The target was a bacterial protein containing a DNA-binding domain of the kind found in methylated-DNA-[protein]-cysteine S-methyltransferases. Its site was a largely acidic surface, with small hydrophobic side chains among the charges, formed by two helices and their adjoining loops.

Target sequence: MSAASAGAGDRFTPFEASVAAVLDALRPGEVVTYGEVAAEAGHPGAHRAVGRFLGLHDGFPWWRVVTSTGRLVPGHEVEQADRLAAEGVATGDGRVRPG

The starting design, a 91-residue minibinder: PEAMIQLIMMAAYRYRASLRRRGRDPRPAIERAARILARAAQKSGLSADEAEGIFERFFELNDPELRPHPEAREDLEEAAREAVRMIREAE

Modelled complex:
């Protein structure tokens, strides 16, 4: 019943709908942190919940999201780096590199 | 759909105010706010005119809450105009 209190997105809570909107707005070559997604979604400090959202829901550009220090997703660094490279974003040592 | 958009707009205002308070450039976030608003409106099936009405109501209803950071309010007004343009161009 609590999920039904969401105003946007038919299957999302209000938090999830806001996060989805932020993620859907990212363009190729844009890289953001989990904290930035949380803040733009109206929930500053909810960076771990953004990570959980990305782990639970397919179809979002998870590879464009990194930690505050630029670290890639543990266990998925090669795939993430490949996707970022296809968008013109350089990586090294498991992190995005400043452009 | 209007309630969700209103929450996104207040979040966008507060985030831009926070960036400006910390001395960070808000321009990339303004551009992203426009895309967020356009996508939220489109996913809700709103026409450009309907979305514009919702954005205008947000500014009317929340005028007192937006006074502390007039530059962030202006940033959001710009984002809202751009979002309407994006929706209209996709129609």
């Amino acid at each position: 019943m609590s999920a039904a209190s969401a105003g946007a997105g038919d299957r999302f809570t209000p938090f999830e709908a806001s996060v989805a909107a932020v993620l859907d707005a990212l363009r190729p070559g844009e890289v953001v942190t989990y904290g930035e997604v949380a803040a733009e979604a109206g929930h500053p400090g909810a960076h771990r919940a953004v990570g959980r959202f990305l782990g639970l829901h397919d179809g979002f550009p998870w590879w464009r999201v990194v930690t505050s220090t630029g670290r890639l997703v543990p266990g998925h660094e090669v795939e993430q780096a490949d996707r970022l490279a296809a968008e013109g974003v350089a990586t090294g040592d498991g992190r995005v590199r400043p452009g | 759909p209007e309630a969700m958009i209103q929450l996104i707009m207040m979040a966008a205002y507060r985030y831009r105010a926070s960036l400006r308070r910390r001395g960070r450039d808000p321009r990339p976030a303004i551009e992203r706010a426009a895309r967020i608003l356009a996508r939220a409106a489109q996913k809700s099936g709103l026409s450009a005119d309907e979305a514009e009405g919702i954005f205008e109501r947000f500014f009317e209803l929340n005028d007192p809450e937006l006074r502390p950071h007039p530059e962030a309010r202006e940033d959001l007004e710009e984002a809202a105009r751009e979002a309407v343009r994006m929706i209209r161009e996709a129609e």

On the target, one helix presented P14, A17, S18, A21, V22, D24 and A25, a loop carried L26, R27, E30 and V32, and the next helix supplied E36, A39, E40 and A41, followed by G42. The binder met this surface with helices 1 and 2. Its R16 and R32 formed salt bridges with target E40, its R35 with E30 and its K43 with D24, while its I36 rested against target V22. All structures and binding effects here were computed, and none was measured. Each trial mutated the best binder up to that point, called the reference.

Trial 1 made I8H in helix 1, where the isoleucine only grazed target S18. The predicted effect was stronger binding, and this variant became the reference. The histidine settled against S18, and a polar ring plausibly suited that hydroxyl better than a hydrocarbon did. Among other shifts, binder R32 reached target L26, and the salt bridge to target D24 passed from binder K43 to R39.

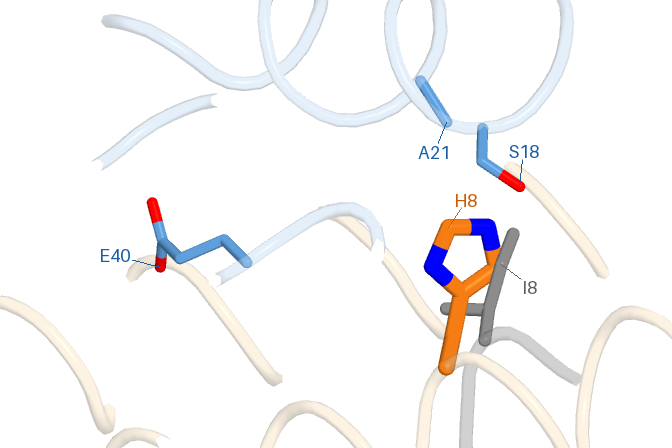
I8H with target S18, A21 and E40, the old side chain in gray, the new in orange and target residues in blue. The close-ups each come from a single predicted structure, whose polar contacts are dashed; only those that persist from model to model count as bonds in the text.

Trial 2 was Y15W+R35Q. Y15, in helix 1, lay against target E36, A39 and E40, while R35, in helix 2, paired with target E30, hydrogen-bonded to the A25 backbone and leaned on R27 despite their like charges. Following these mutations, predicted binding was greatly reduced. No reliable bound arrangement emerged. Either the larger ring or the lost charge could have been responsible.

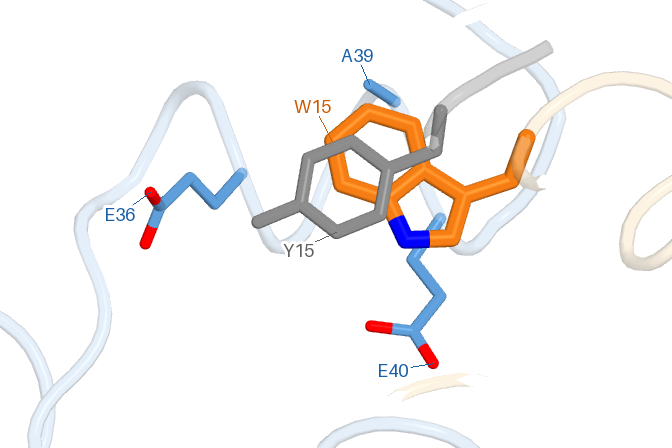
Y15W with target E36, A39 and E40.

Trial 3, Y15Q+R35K, replaced the same tyrosine beside target E40 and the same arginine beside target E30. For this pair, computed binding was much lower, and again the binder could not be placed with certainty. Keeping a positive charge at 35 was apparently not enough, although the two mutations could not be judged separately.

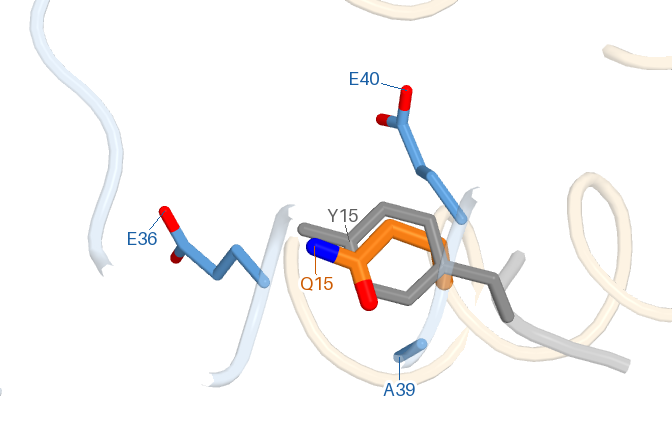
Y15Q with target E36, A39 and E40.

Trial 4 was A11N+P68R. A11, in helix 1, only brushed target residues A39 to G42, and P68, in helix 3, had no lasting contact. For predicted binding, the pair was highly beneficial, and both mutations were carried forward. N11 hydrogen-bonded to target S18 and the A41 backbone and fitted against A41 and G42, while R68 made no steady contact. Binder M4 also met target A17, although H8 loosened from target S18 and R39 lost its salt bridge. An amide spanning the two target helices seemed the likelier source of the gain, but neither mutation was tried alone.

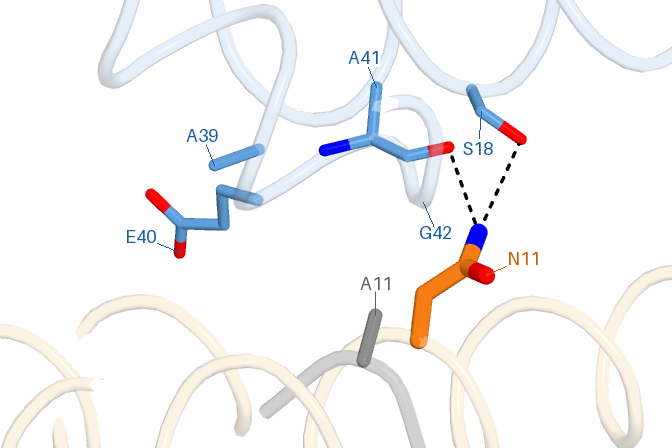
A11N with target S18, A39, E40, A41 and G42.

Trial 5 made L7F in helix 1, where the leucine rested on target P14. The binder ended up binding worse in the prediction. The phenylalanine only skimmed target P14 and S18, suggesting that the bulky ring fitted this spot poorly.

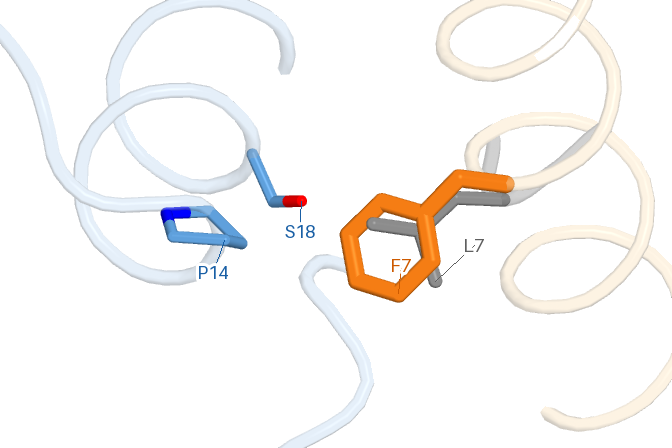
L7F with target P14 and S18.

Trial 6, Y15M, changed the tyrosine that now lay across target A39 and E40. Compared with the reference, the variant showed a large loss of predicted affinity. Methionine touched the same residues, but binder R24 lost a salt bridge to target E36, and binder R32 came off target A25. A flexible chain may have supported the surrounding interface less well than a rigid ring.

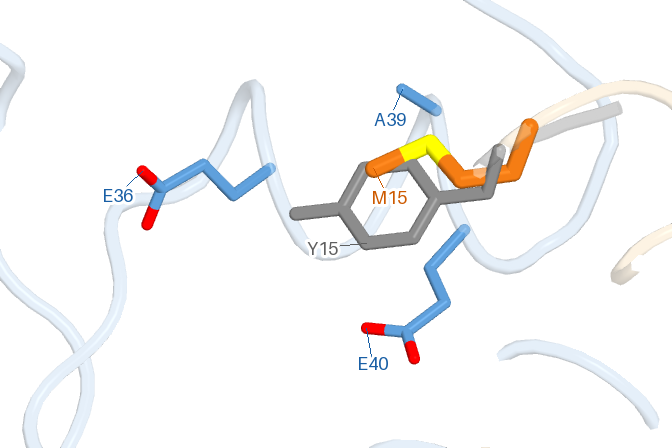
Y15M with target E36, A39 and E40.

Trial 7 made R16I in helix 1, where the arginine by then had no persistent contact with the target. The expected effect was stronger binding, and I16 joined the reference. The isoleucine did not engage the target either, so the contacts left this gain unexplained.

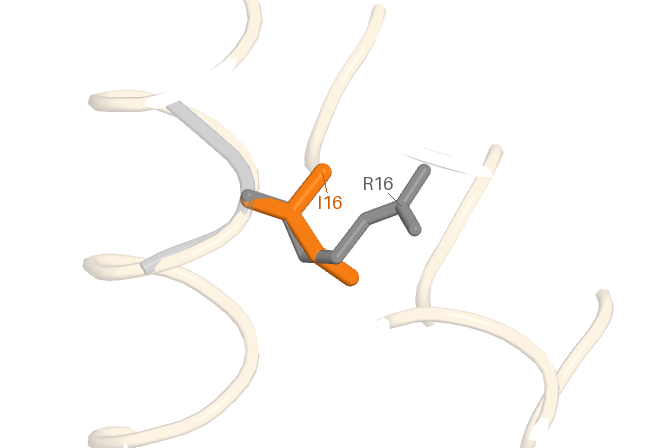
R16I, with no target residue near enough to be drawn.

Trial 8, Y15K, put a positive charge in place of the ring on target A39 and E40. Following this mutation, modelled binding was sharply reduced. The lysine did form a salt bridge with E40, and binder M4, L7 and H8 gained contacts, but N11 lost its hydrogen bonds to target S18 and A41. Complementary charge apparently could not make up for the ring.

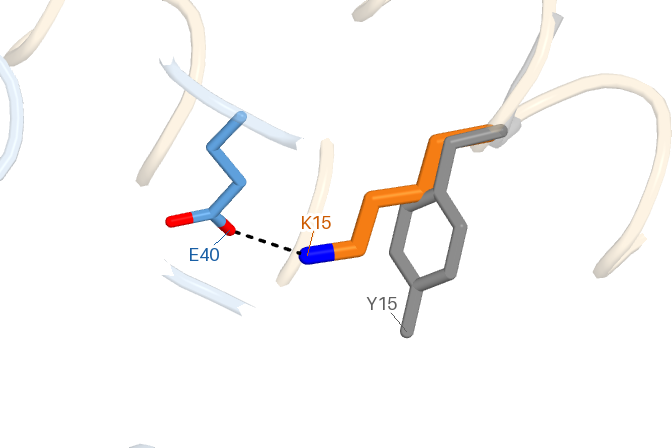
Y15K with target E40, the old binder laid onto the new pose.

Trial 9 was N11Y+R39V. N11 hydrogen-bonded to target S18 and A41, and R39, in helix 2, to the backbone of target D24. For this variant, predicted binding was lower. Y11 still lay against target A41 and G42 but without the hydrogen bonds, V39 made no lasting contact, and binder E31 came near the like-charged target E30. Losing the amide was a plausible cause, though it was not isolated.

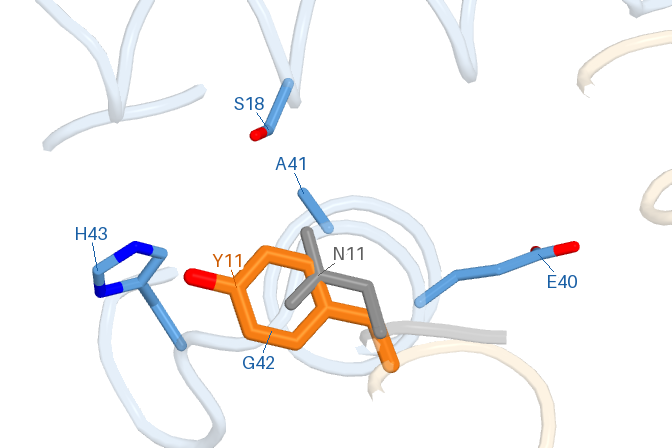
N11Y with target S18, E40, A41, G42 and H43.

Trial 10, L7I+R39L, changed a leucine that now only grazed target P14 and S18, and the arginine bonded to the target's D24 backbone. For computed binding, the pair was about neutral, and the reference stood. I7 kept the same light contacts, and L39 brushed target D24 and A25. Both positions seemed tolerant, unless opposing effects had cancelled.

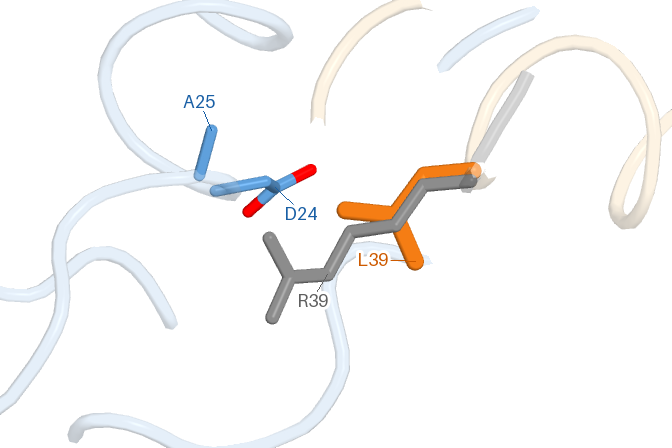
R39L with target D24 and A25.

Trial 11 made R39L alone, again replacing the hydrogen-bond donor to target D24. The binder was predicted to bind about as well as before, and the mutation was not kept. Leucine lay against target D24 and A25, so either this packing compensated or the hydrogen bond had contributed little.

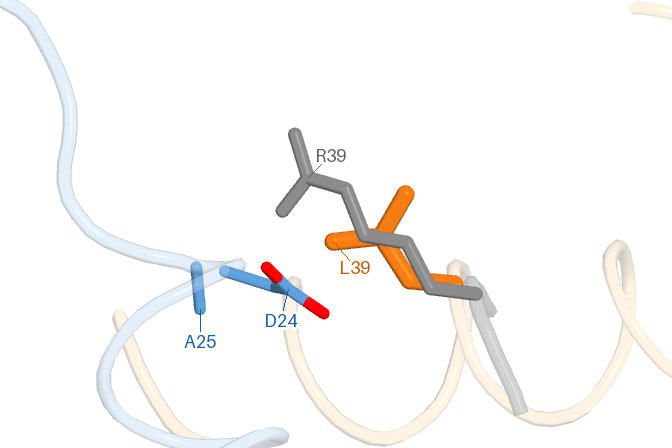
R39L on its own, with target D24 and A25.

Trial 12 was A29Q+R32Y, both in helix 2. A29 just reached target E40, whereas R32 lay along target A25, L26 and E40 and formed salt bridges with E30 and E40. Against the reference, the variant showed a large loss of modelled affinity, and no dependable complex was found. Tyrosine could not supply a positive charge between the glutamates, which probably mattered, though crowding by Q29 may have contributed.

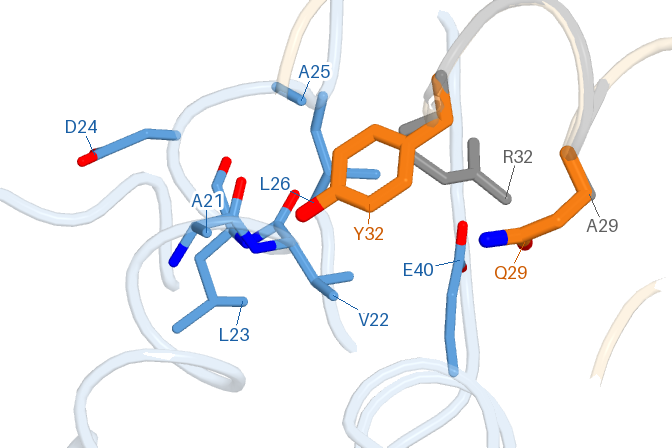
A29Q+R32Y, laid onto the earlier design's pose, with target A21 to L26 and E40.

Trial 13, Y15I, put a branched aliphatic side chain where the ring covered target A39 and E40. The predicted effect was much weaker binding. Isoleucine kept those contacts, but binder N11 lost its bond to target S18 and its packing on A41, and binder R32 left target A25. Hydrophobicity alone seemed insufficient at this position.

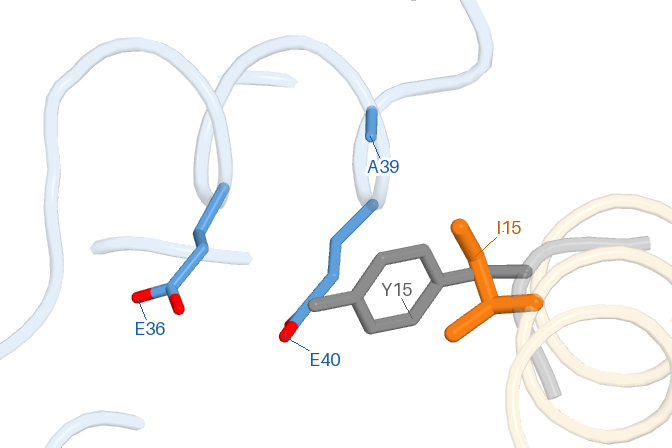
Y15I with target E36, A39 and E40.

Trial 14 made K43R in helix 2, where the lysine no longer held any target residue. Following the mutation, computed binding was essentially unaltered, and K43 stayed. The arginine formed a salt bridge with target D24, but a peripheral ion pair may barely repay the cost of displacing water.

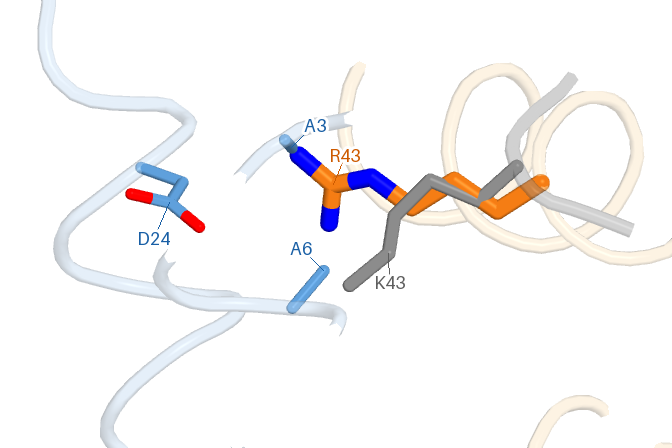
K43R with target A3, A6 and D24.

Trial 15, Y15H, set a smaller ring in place of the tyrosine on target A39 and E40. For this variant, predicted binding was steady, and the reference kept Y15. Histidine covered the same residues, and only the hydrogen bond from binder R39 to target D24 was lost. Set beside methionine, lysine and isoleucine, this suggested that a flat aromatic ring mattered more than the tyrosine hydroxyl.

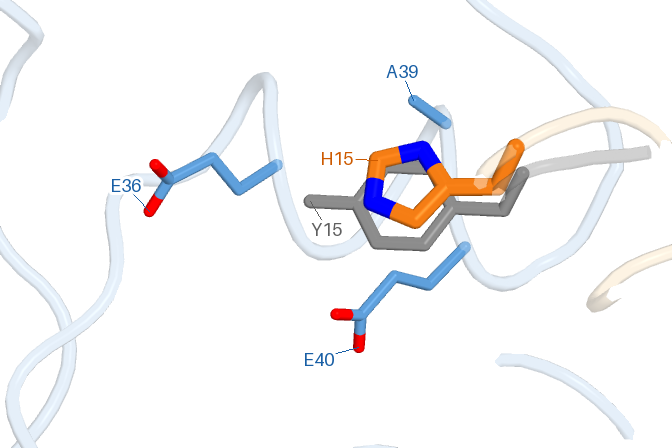
Y15H with target E36, A39 and E40.

Trial 16 was L7F+R35G. L7 lightly touched target P14 and S18, and R35 engaged target A25, R27 and E30. For modelled binding, the pair was strongly detrimental. The binder shifted, with F7 landing on target T69, G70 and P98, outside the site. G35 held nothing, and the hydrogen bonds from binder N11 to target S18 and from binder R39 to target D24 disappeared. L7F alone had cost less in an earlier reference, so glycine probably added to the damage by removing an anchor or loosening helix 2.

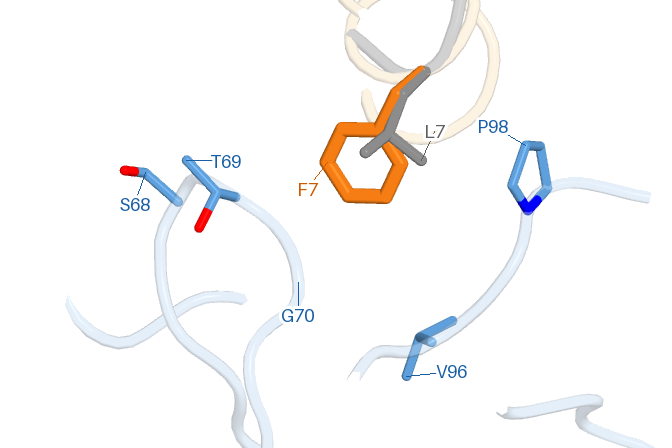
L7F with target S68, T69, G70, V96 and P98, the old binder laid onto the new pose.

Trial 17, L7K, placed a charge where the leucine skimmed target P14 and S18. The binder ended up with about the same predicted binding, and L7 stayed. Lysine made similar glancing contacts, perhaps because its flexible chain could leave the charge in water. Binder N11 lost its hydrogen bond to target S18, which suggested that this particular bond was dispensable.

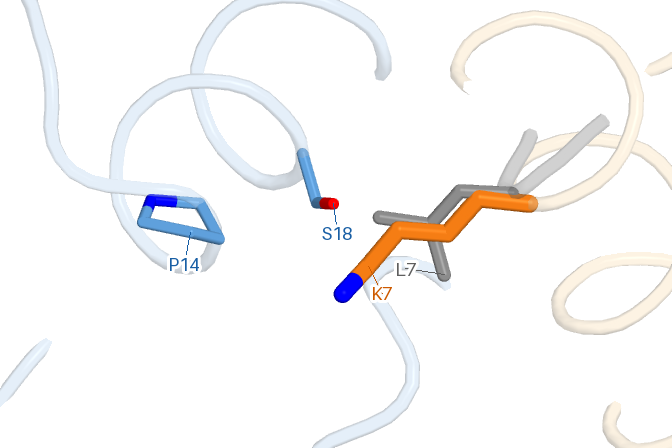
L7K with target P14 and S18.

Trial 18 was M4L+H8Y, both in helix 1. M4 rested on target A17, and H8 lay loosely near target A17, S18 and A21. Relative to the reference, the variant showed no real change in predicted affinity and was not adopted. Y8 fitted closely against those residues and hydrogen-bonded to the A17 backbone, and binder L7 settled on target P14, but L4 only grazed A17. A gain at position 8 may have offset a loss at 4, or neither may have mattered much.

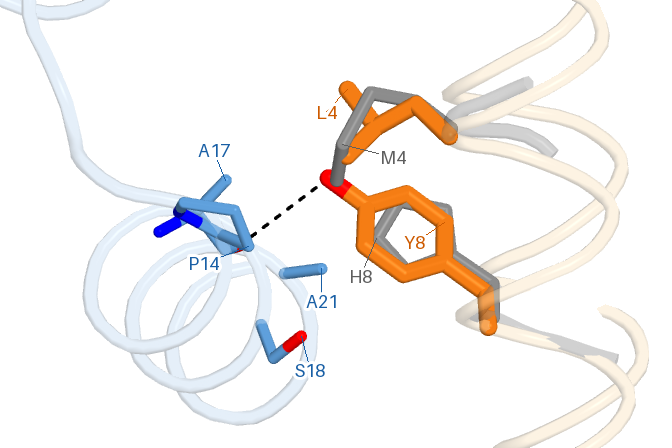
M4L+H8Y with target P14, A17, S18 and A21.

The best design overall was that of trial 7, carrying I8H+A11N+R16I+P68R. It was predicted to bind far better than the start, with a confidently modelled interface.

Its sequence: PEAMIQLHMMNAYRYIASLRRRGRDPRPAIERAARILARAAQKSGLSADEAEGIFERFFELNDPELRRHPEAREDLEEAAREAVRMIREAE

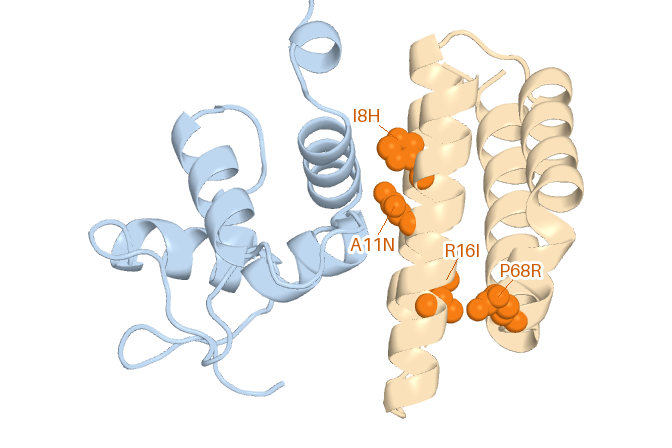
The whole final complex, with the target in pale blue, the binder in pale orange and side chains that differ from the start as orange spheres.

Against this target, the predictions favored an interface carried by binder positions 11 and 15 on helix 1 and 32 and 35 on helix 2. The clearest preference was for a flat ring, tyrosine or histidine, at 15 over target A39 and E40. They also favored asparagine at 11, bonded to the target's A41 backbone, and arginines at 32 and 35, which combined packing with salt bridges to the target's glutamates, although these three positions were only ever changed alongside others. Histidine was preferred to isoleucine at 8, and isoleucine to arginine at 16, the latter without any steady contact. Binder M4 covered target A17, and I36, never varied, covered target A21, V22 and A25.

Binder positions 39 and 43 were more forgiving, accepting leucine and arginine respectively, and position 7 tolerated isoleucine or lysine. The predictions argued against phenylalanine at 7, against non-aromatic side chains at 15, and against the paired mutations that removed N11, R32 or R35. Nor did they reward a salt bridge for its own sake: even on this acidic surface, adding one at 43 changed little, and gaining one at the expense of the ring at 15 cost a great deal.